Interviewer: The target is an archaeal acetate–CoA ligase (ADP-forming).

Target sequence: MLDKKDVSETLKTVREAERKILTEYESKNILSEMEIPVIETVLVNSKLEAVEVARRLKYPVVMKVSSPDITSRSEAEAIRVGLTSELEVRQAFEDIRINARSYRSEADVKGVVVQKYVPNALEVVIRITQDESFGPTVVFSIGGVWTDFLQDISYRLAPVSKSDAGEMIKEIEGYPVLLGSGEGNPVDVSALEDIIHKISQIPEEYEDILEVSLDPVFALEEGKGATVVDARIELK

Starting nanobody: QLQLVESGGGLVQAGGSLRLSCTASGSTNSMGWFRQGPGKEREFVAVIFSANDLTYYVDSVKGRFTISRDNAKNTLYLQMNSLKSEDTAVYYCAALEGAPVGLLYWGKGTRVTVSS

Computed backbone of the complex, before any changes:
């Protein structure tokens, strides 16, 4: 386990580069140091590294550009999913870098991240945001990319106890389905409570952090945990 | 690129039923329906998630519409019962390709007209 010093050093590096947005890779490293479960994500800078990492993580894999200057990797066509072979990985590495440059010619491309593809998990969103009246607020919702459309949201002022995390999850309209309504297995709600509790401590410990977005978090079957698949941290 | 093709739209009298279909060219993680009525913004109708088949509906269609899917055929369905004139819209299929993040694909839409 890395200590808080590494988190503060990462934040300092971003600040010294005069950036307010951390890359996904930087964000995941910070979250991992806080013992928040993140999907293994490896930054690579060559086709060879990409292939070696993809083999270790086991196909299929996802590859995404790592650049503080590219905020939408889908618009930039700088993400490739479902890669199943060395040839696909090599091509994806080249395509991603070319497409990132075409989208924004002066982008600071830090490399390409490689992560495992995880199918068929329930997607949730967990966020820390700033409410103008109440300050730091933890937001929970079902839906991942669907979140803005579903409007099935609960929130609490940060920090949030483990008990309050459980209550905010139960407040959403979709809660009964998390327990395995129909033929589905229950998701690991306890793992979600742990993530909410841990992320809710961030505003007290790191005043420079304005927002944290875990989008999506995959909620696995009960007893199997949860993992942050994509993350974004914004500084004040 | 994932392609989505809707079908099943048409003209139907109020109180009637239609079943919309949407066939995807490949595997999807979650799929949903949106609609855009005359002069209105596109609005969410329903979604079905691949995990545990969780479904969600906008309030105005709950109890009348049923979303379902057939994974073997990569096909999404919307069974629309007890149709009202307010349901008149172009209905769009949307899907998240089996990626962990972010790429939502849209179909071209199918028109549903509910006459009074």
């Amino acid at each position: 386990m890395l200590d808080k010093k590494d988190v503060s050093e990462t934040l300092k590096t971003v600040r010294e580069a005069e950036r307010k947005i951390l890359t996904e890779y930087e964000s995941k490293n910070i979250l991992s140091e806080m013992e928040i479960p993140v999907i293994e994500t490896v930054l690579v800078n060559s086709k060879l590294e990409a292939v070696e990492v993809a083999r270790r993580l086991k196909y299929p894999v996802v590859m995404k550009v790592s650049s503080p200057d590219i905020t939408s990797r889908s618009e930039a066509e700088a993400i490739r999913v479902g890669l199943t072979s060395e040839l696909e990985v090599r091509q994806a590495f080249e395509d991603i870098r070319i497409n990132a440059r075409s989208y924004r010619s002066e982008a600071d491309v830090k490399g390409v991240v490689v992560q495992k593809y995880v199918p068929n998990a329930l997607e949730v969103v967990i966020r820390i945001t700033q409410d103008e009246s109440f300050g730091p607020t933890v937001v929970f919702s079902i839906g991942g990319v669907w979140t803005d459309f579903l409007q099935d949201i609960s929130y609490r002022l940060a920090p949030v106890s483990k008990s309050d995390a459980g209550e905010m999850i139960k407040e959403i309209e979709g809660y009964p389905v998390l327990l395995g309504s129909g033929e589905g297995n229950p998701v690991d709600v306890s793992a979600l409570e742990d993530i909410i509790h841990k992320i809710s401590q961030i505003p007290e410990e790191y005043e420079d952090i304005l927002e944290v977005s875990l989008d999506p978090v995959f909620a696995l079957e009960e007893g199997k945990g949860a993992t942050v698949v994509d993350a974004r941290i914004e500084l004040k | 690129q994932l392609q989505l093709v809707e079908s099943g739209g048409g003209l139907v009298q109020a109180g009637g039923s239609l079943r919309l279909s949407c066939t995807a060219s490949g595997s999807t993680n979650s799929m949903g329906w949106f609609r855009q009525g005359p002069g209105k913004e596109r609005e969410f109708v329903a979604v079905i998630f691949s995990a545990n088949d969780l479904t969600y509906y906008v309030d105005s269609v709950k109890g009348r519409f049923t979303i379902s899917r057939d994974n073997a055929k990569n096909t999404l369905y919307l069974q629309m019962n007890s149709l009202k004139s307010e349901d008149t819209a172009v209905y769009y299929c949307a899907a998240l390709e089996g990626a962990p993040v972010g790429l939502l694909y849209w179909g071209k839409g199918t028109r549903v007209t509910v006459s009074s």

Designer: All structures and outcomes here are computed predictions, untested by experiment.

Interviewer: Numbering each chain sequentially, the first candidate changes binder tyrosine 56 to asparagine. What happens?

Designer: Tyr56 lies against target Leu150 and hydrogen-bonds to target Asp152. Predicted binding is greatly reduced, and the binder has no reliable placement. Asparagine is probably too short to replace the ring and its hydroxyl.

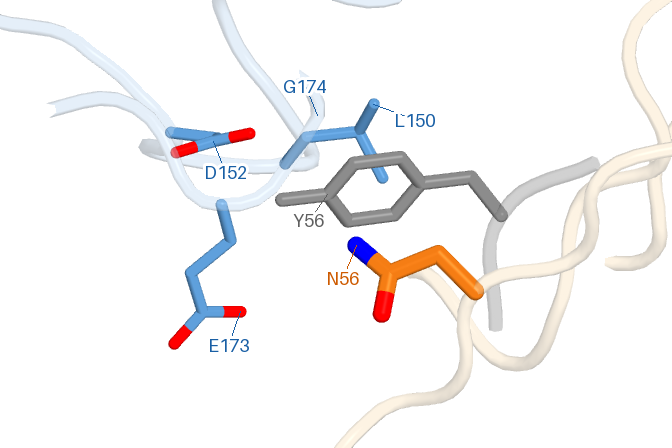
Tyrosine 56 to asparagine near target Leu150 and Asp152, with the old side chain gray, the new orange and target residues blue. The close-ups each come from a single predicted structure, whose polar contacts are dashed; the text follows the consensus of the predictions, so the two can differ.

Interviewer: What about methionine 31 to tryptophan, phenylalanine 49 to threonine and proline 100 to serine?

Designer: Met31 grazes target Trp146, Phe49 meets target Gly143, Trp146 and Leu150, and Pro100 meets target Val62, Tyr117, Phe218 and Val229. The set is predicted to be harmful. Its pose is uncertain; lost hydrophobic packing is plausible, but no single edit can be blamed.

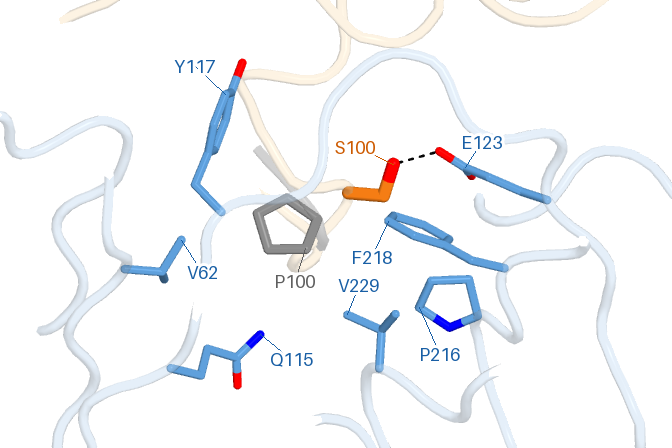
Proline 100 to serine, with target Val62, Tyr117 and Phe218.

Interviewer: And leucine 54 to glycine?

Designer: Leu54 rests on target Ile142 and Val177. Predicted binding is improved, so this becomes the parent sequence. Glycine makes little contact, but binder Phe49 trades target Leu150 for Leu122 and Val177, and binder Asn52 reaches target Gly180. Removing bulk may let these neighbours settle in.

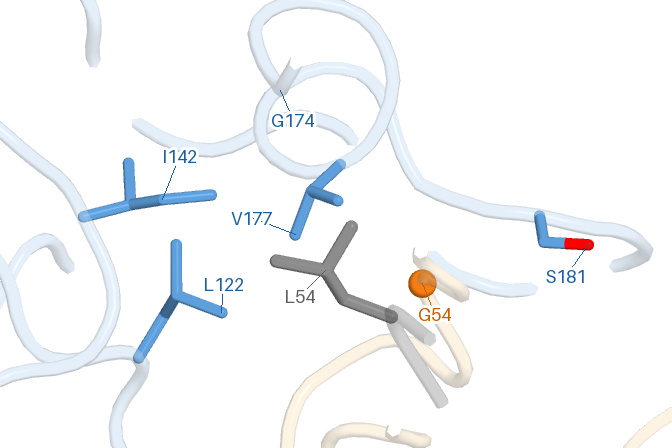
Leucine 54 to glycine, with target Ile142 and Val177.

Interviewer: Glycine 32 to methionine, asparagine 52 to phenylalanine and tyrosine 56 to glutamate?

Designer: Gly32 skims target Trp146, Asn52 bonds to the target backbone at Val177 and Ser181, and Tyr56 contacts a target patch including Asp152 and Glu173. Predicted affinity is much lower. No dependable pose emerges, though glutamate beside two acids could be repelled.

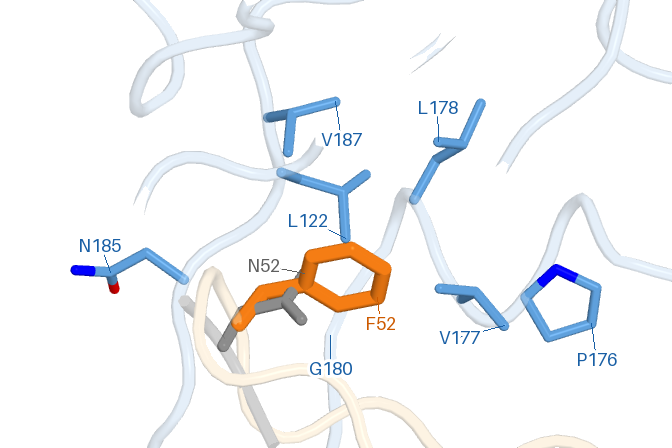
Asparagine 52 to phenylalanine, overlaid on the earlier pose near target Val177 and Gly180.

Interviewer: Methionine 31 to phenylalanine, phenylalanine 49 to aspartate and threonine 55 to serine?

Designer: Phe49 sits among target Leu122, Trp146 and Val177, while the other two hardly reach the target. This is predicted to weaken binding severely, and the placement is unresolved. Burying a charge at 49 is one likely cost.

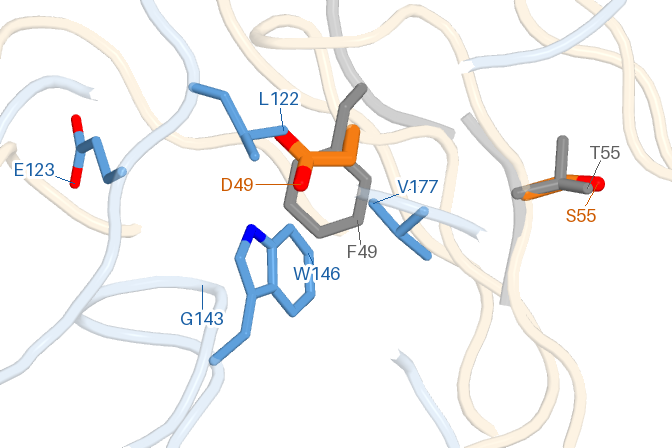
Phenylalanine 49 to aspartate and threonine 55 to serine, overlaid on the earlier pose near target Trp146 and Val177.

Interviewer: How does serine 50 to phenylalanine fare?

Designer: Ser50 hydrogen-bonds to target Asn120. Predicted affinity is much higher, and the edit joins the parent sequence. Phe50 has no consistent target contact, so its own contacts don't explain this. Elsewhere, binder Asn29 bonds to target Glu123, binder Asn52 bonds to the backbone of target Asn185, and binder Leu96 meets target Trp146, suggesting an indirect effect.

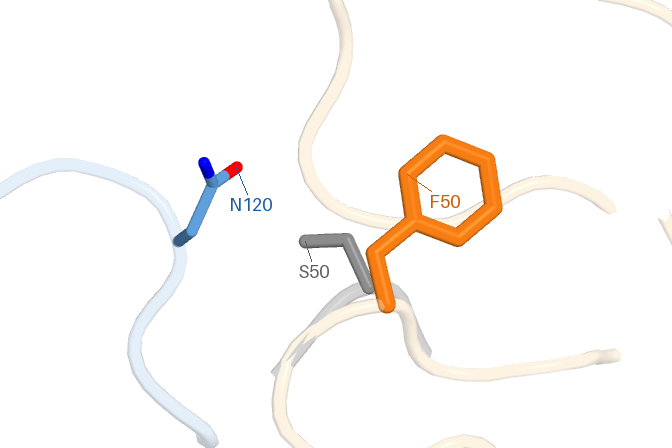
Serine 50 to phenylalanine, with target Asn120.

Interviewer: Asparagine 52 to isoleucine, proline 100 to phenylalanine and glycine 102 to tryptophan?

Designer: Asn52's side chain bonds to the target backbone at Val177 and Asn185. Pro100 now touches target Val62, Ile79 and Val81, and Gly102 brushes target Val145. The combination is predicted to be deleterious. Phe100 adds target Tyr117 and Val229, and Trp102 adds little. Ile52 meets target Leu178 but cannot form the amide's bonds, which may contribute.

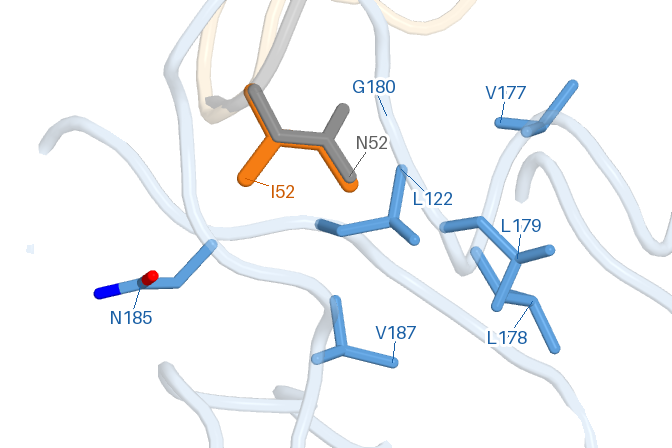
Asparagine 52 to isoleucine, with target Val177, Leu178 and Asn185.

Interviewer: What about proline 100 to tyrosine?

Designer: Pro100 occupies that same hydrophobic patch. Predicted binding is essentially unchanged, so the parent sequence stays. Tyrosine reaches target Tyr117, Phe218 and Val229 and bonds to the backbone of target Val118. Contacts lost by binder Asn29, Ala99 and Val101 may offset that.

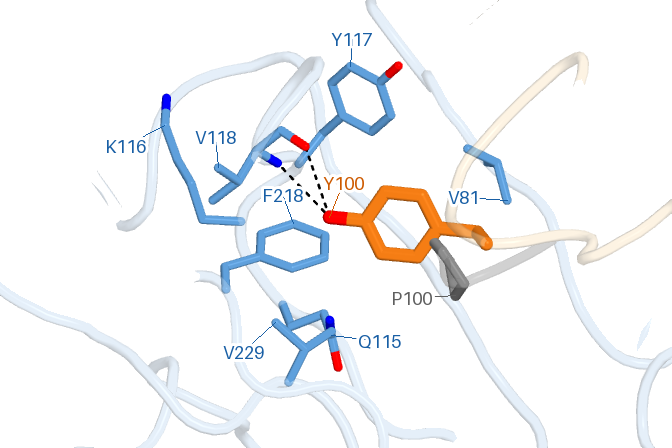
Proline 100 to tyrosine, with target Tyr117, Val118 and Phe218.

Interviewer: Glycine 98 to leucine?

Designer: Gly98 only grazes target Glu123. Predicted affinity is lower. Leucine finds little to hold, and binder Leu96 and Ala99 lose contacts, including Ala99's backbone bond to target Glu123. A bulky side chain may disturb this loop.

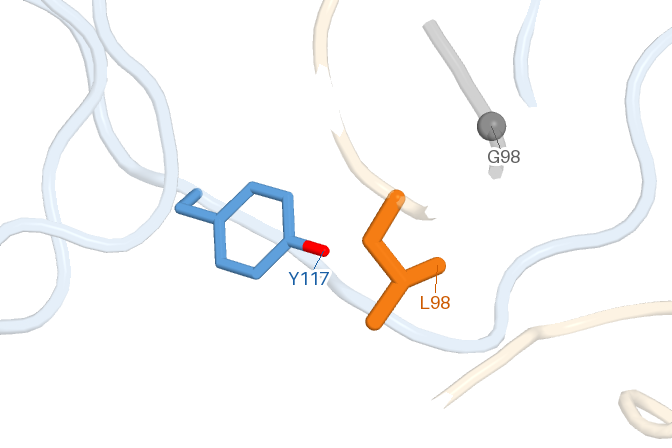
Glycine 98 to leucine near target Tyr117, with the old binder overlaid on the new pose.

Interviewer: And tyrosine 56 to lysine?

Designer: Tyr56 spans target Leu150, Asp152, Glu173, Gly174 and Val177. The edit is predicted to weaken binding. Lysine keeps the Leu150 contact and forms a salt bridge with Glu173, which apparently cannot replace the ring's broad packing and its bond to Asp152.

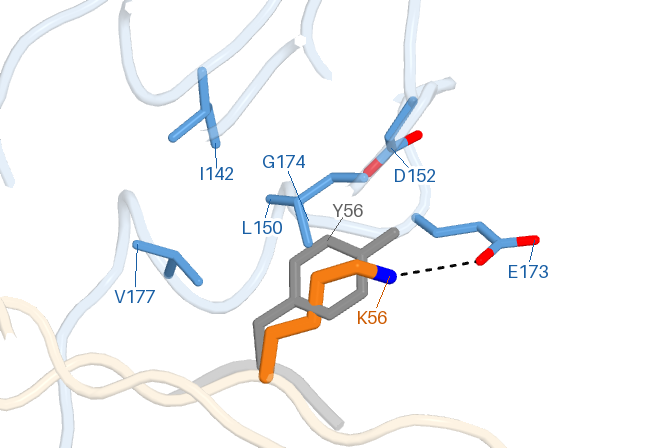
Tyrosine 56 to lysine, with target Leu150, Asp152 and Glu173.

Interviewer: Glycine 98 to arginine?

Designer: Again, the glycine scarcely meets target Glu123. Predicted binding is reduced. Arginine lies against target Tyr117 and Pro119, but binder Ala99 loses its bond to target Glu123 and its contact with Pro216, perhaps because the long side chain shifts the loop.

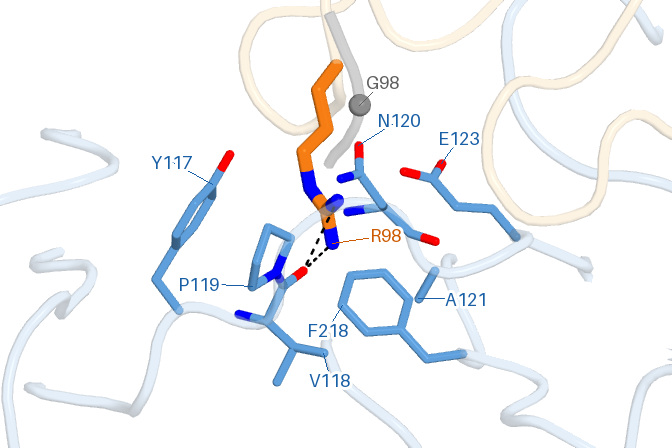
Glycine 98 to arginine, with target Tyr117 and Pro119.

Interviewer: Suppose glycine 98 to arginine comes with asparagine 52 to threonine and tyrosine 56 to valine?

Designer: Gly98 touches little, Asn52 grips the target backbone, and Tyr56 covers the patch around target Asp152. This candidate is predicted to be harmful. Arg98 packs as before, Thr52 loses the bond to target Asn185, and Val56 retains only target Leu150. Any of the three could contribute.

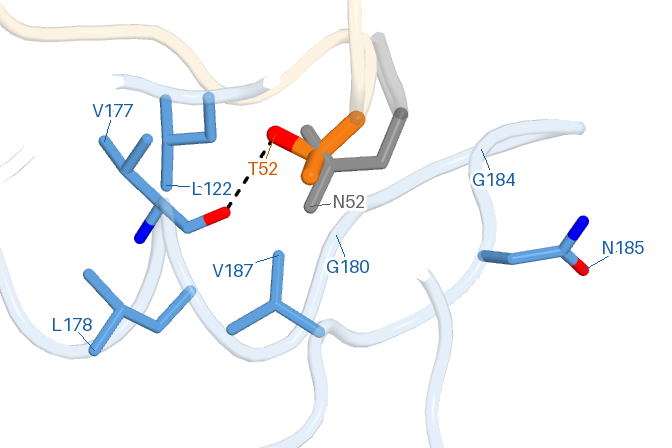
Asparagine 52 to threonine, with target Val177 and Asn185.

Interviewer: Asparagine 52 to methionine, leucine 96 to isoleucine and alanine 99 to arginine?

Designer: Asn52 bonds to target Val177, Ser181 and Asn185, Leu96 touches target Val145 and Trp146, and Ala99 meets target Glu123, Pro216 and Phe218. Predicted binding is sharply reduced. Ile96 keeps its partners, but Met52 moves to target Pro186 and Val187, and Arg99 bonds to the backbone of target Val81. Losing the original hydrogen bonds probably matters.

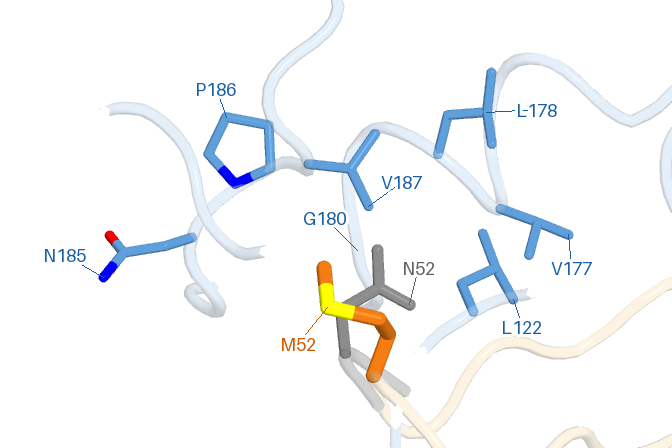
Asparagine 52 to methionine, with target Pro186 and Val187.

Interviewer: Asparagines 29 and 52 to aspartate, with glycine 98 to lysine?

Designer: Asn29 bonds to target Ala121 and Glu123, Asn52 holds the target backbone, and Gly98 skims Glu123. These edits are predicted to be strongly deleterious. Lys98 bonds to the backbone of target Val118, but Asp52 loses its hydrogen bonds. Binder Asp29 and Asp53 sit near target Glu123 and Glu183 respectively, suggesting repulsion.

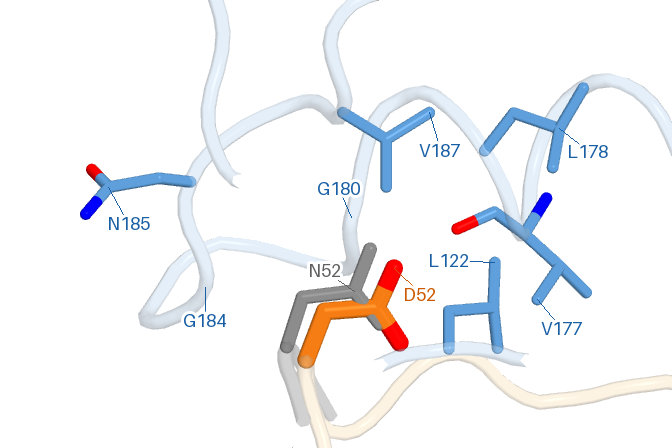
Asparagine 52 to aspartate, with target Val177, Gly180 and Asn185.

Interviewer: Serine 30 to aspartate, phenylalanine 49 to glutamate and proline 100 to glycine?

Designer: Ser30 hydrogen-bonds to target Trp146, Phe49 lies against the same residue, and Pro100 covers the patch around target Val81. Predicted affinity is far lower, with no trustworthy pose. Two acids probably suit the surroundings of Trp146 poorly, and glycine may loosen the binder's loop.

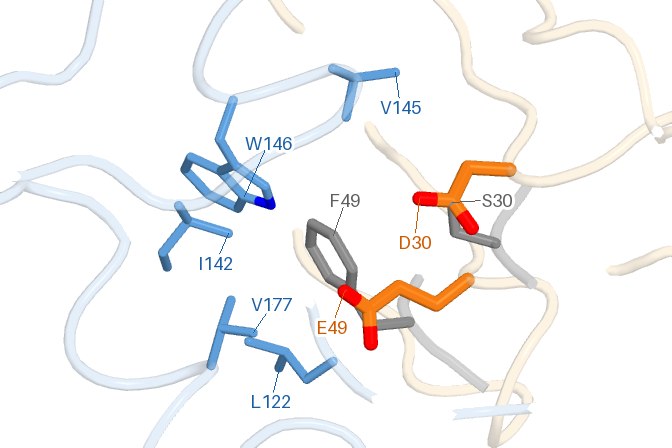
Phenylalanine 49 to glutamate and serine 30 to aspartate, with target Leu122 and Trp146.

Interviewer: Leucine 96 to alanine, glycine 98 to asparagine and proline 100 to tyrosine?

Designer: Leu96 contacts target Val145 and Trp146, Gly98 brushes target Glu123, and Pro100 meets target Val62, Ile79 and Val81. The trio is predicted to be beneficial and is carried forward. Tyr100 again reaches the target's aromatic patch and Val118 backbone, while Ala96 and Asn98 make only faint contact. Binder Ala94 gains target Trp146, though binder Ala99 loses its bond to target Glu123. Since Tyr100 alone is predicted to be neutral, one or both companion edits seem needed, perhaps to reshape the loop.

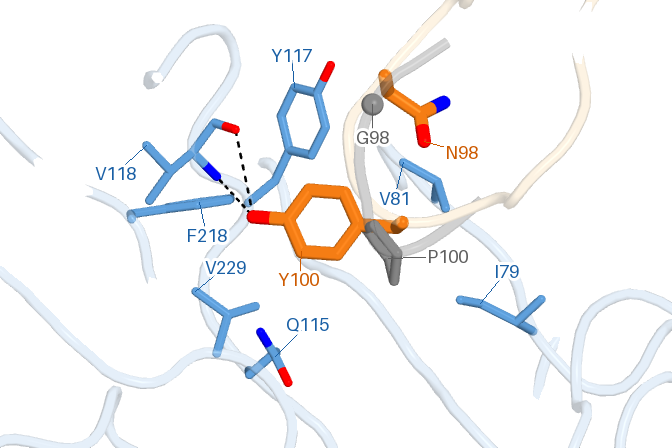
Proline 100 to tyrosine and glycine 98 to asparagine, with target Val81, Tyr117 and Val118.

Interviewer: Which candidate is best overall?

Designer: That one, with predicted binding greatly improved over the start. It carries Phe50, Gly54, Ala96, Asn98 and Tyr100.

Its sequence: QLQLVESGGGLVQAGGSLRLSCTASGSTNSMGWFRQGPGKEREFVAVIFFANDGTYYVDSVKGRFTISRDNAKNTLYLQMNSLKSEDTAVYYCAAAENAYVGLLYWGKGTRVTVSS

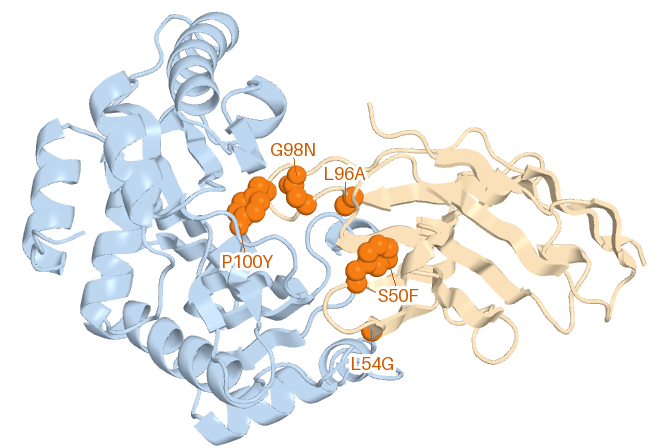
The final complex, with the target pale blue, the binder pale orange and side chains that differ from the start as orange spheres.

Interviewer: What does this target want from a binder?

Designer: The predictions favor a hydrophobic cradle for target Trp146, built from binder Phe34, Val47, Phe49, Ala94 and Leu104, with a hydrogen bond from Ser30. They favor a neutral amide at binder position 52 to grip the target backbone, and tyrosine at 56 to combine broad packing with a bond to target Asp152.

In the binder, glycine at 54 and phenylalanine at 50 appear to help indirectly, and tyrosine at 100 is favored alongside Ala96 and Asn98. The predictions argue against leucine or arginine at 98 and asparagine or lysine at 56. Acids at 29, 30, 49, 52 and 56 also look best avoided, though that evidence comes only from combined edits.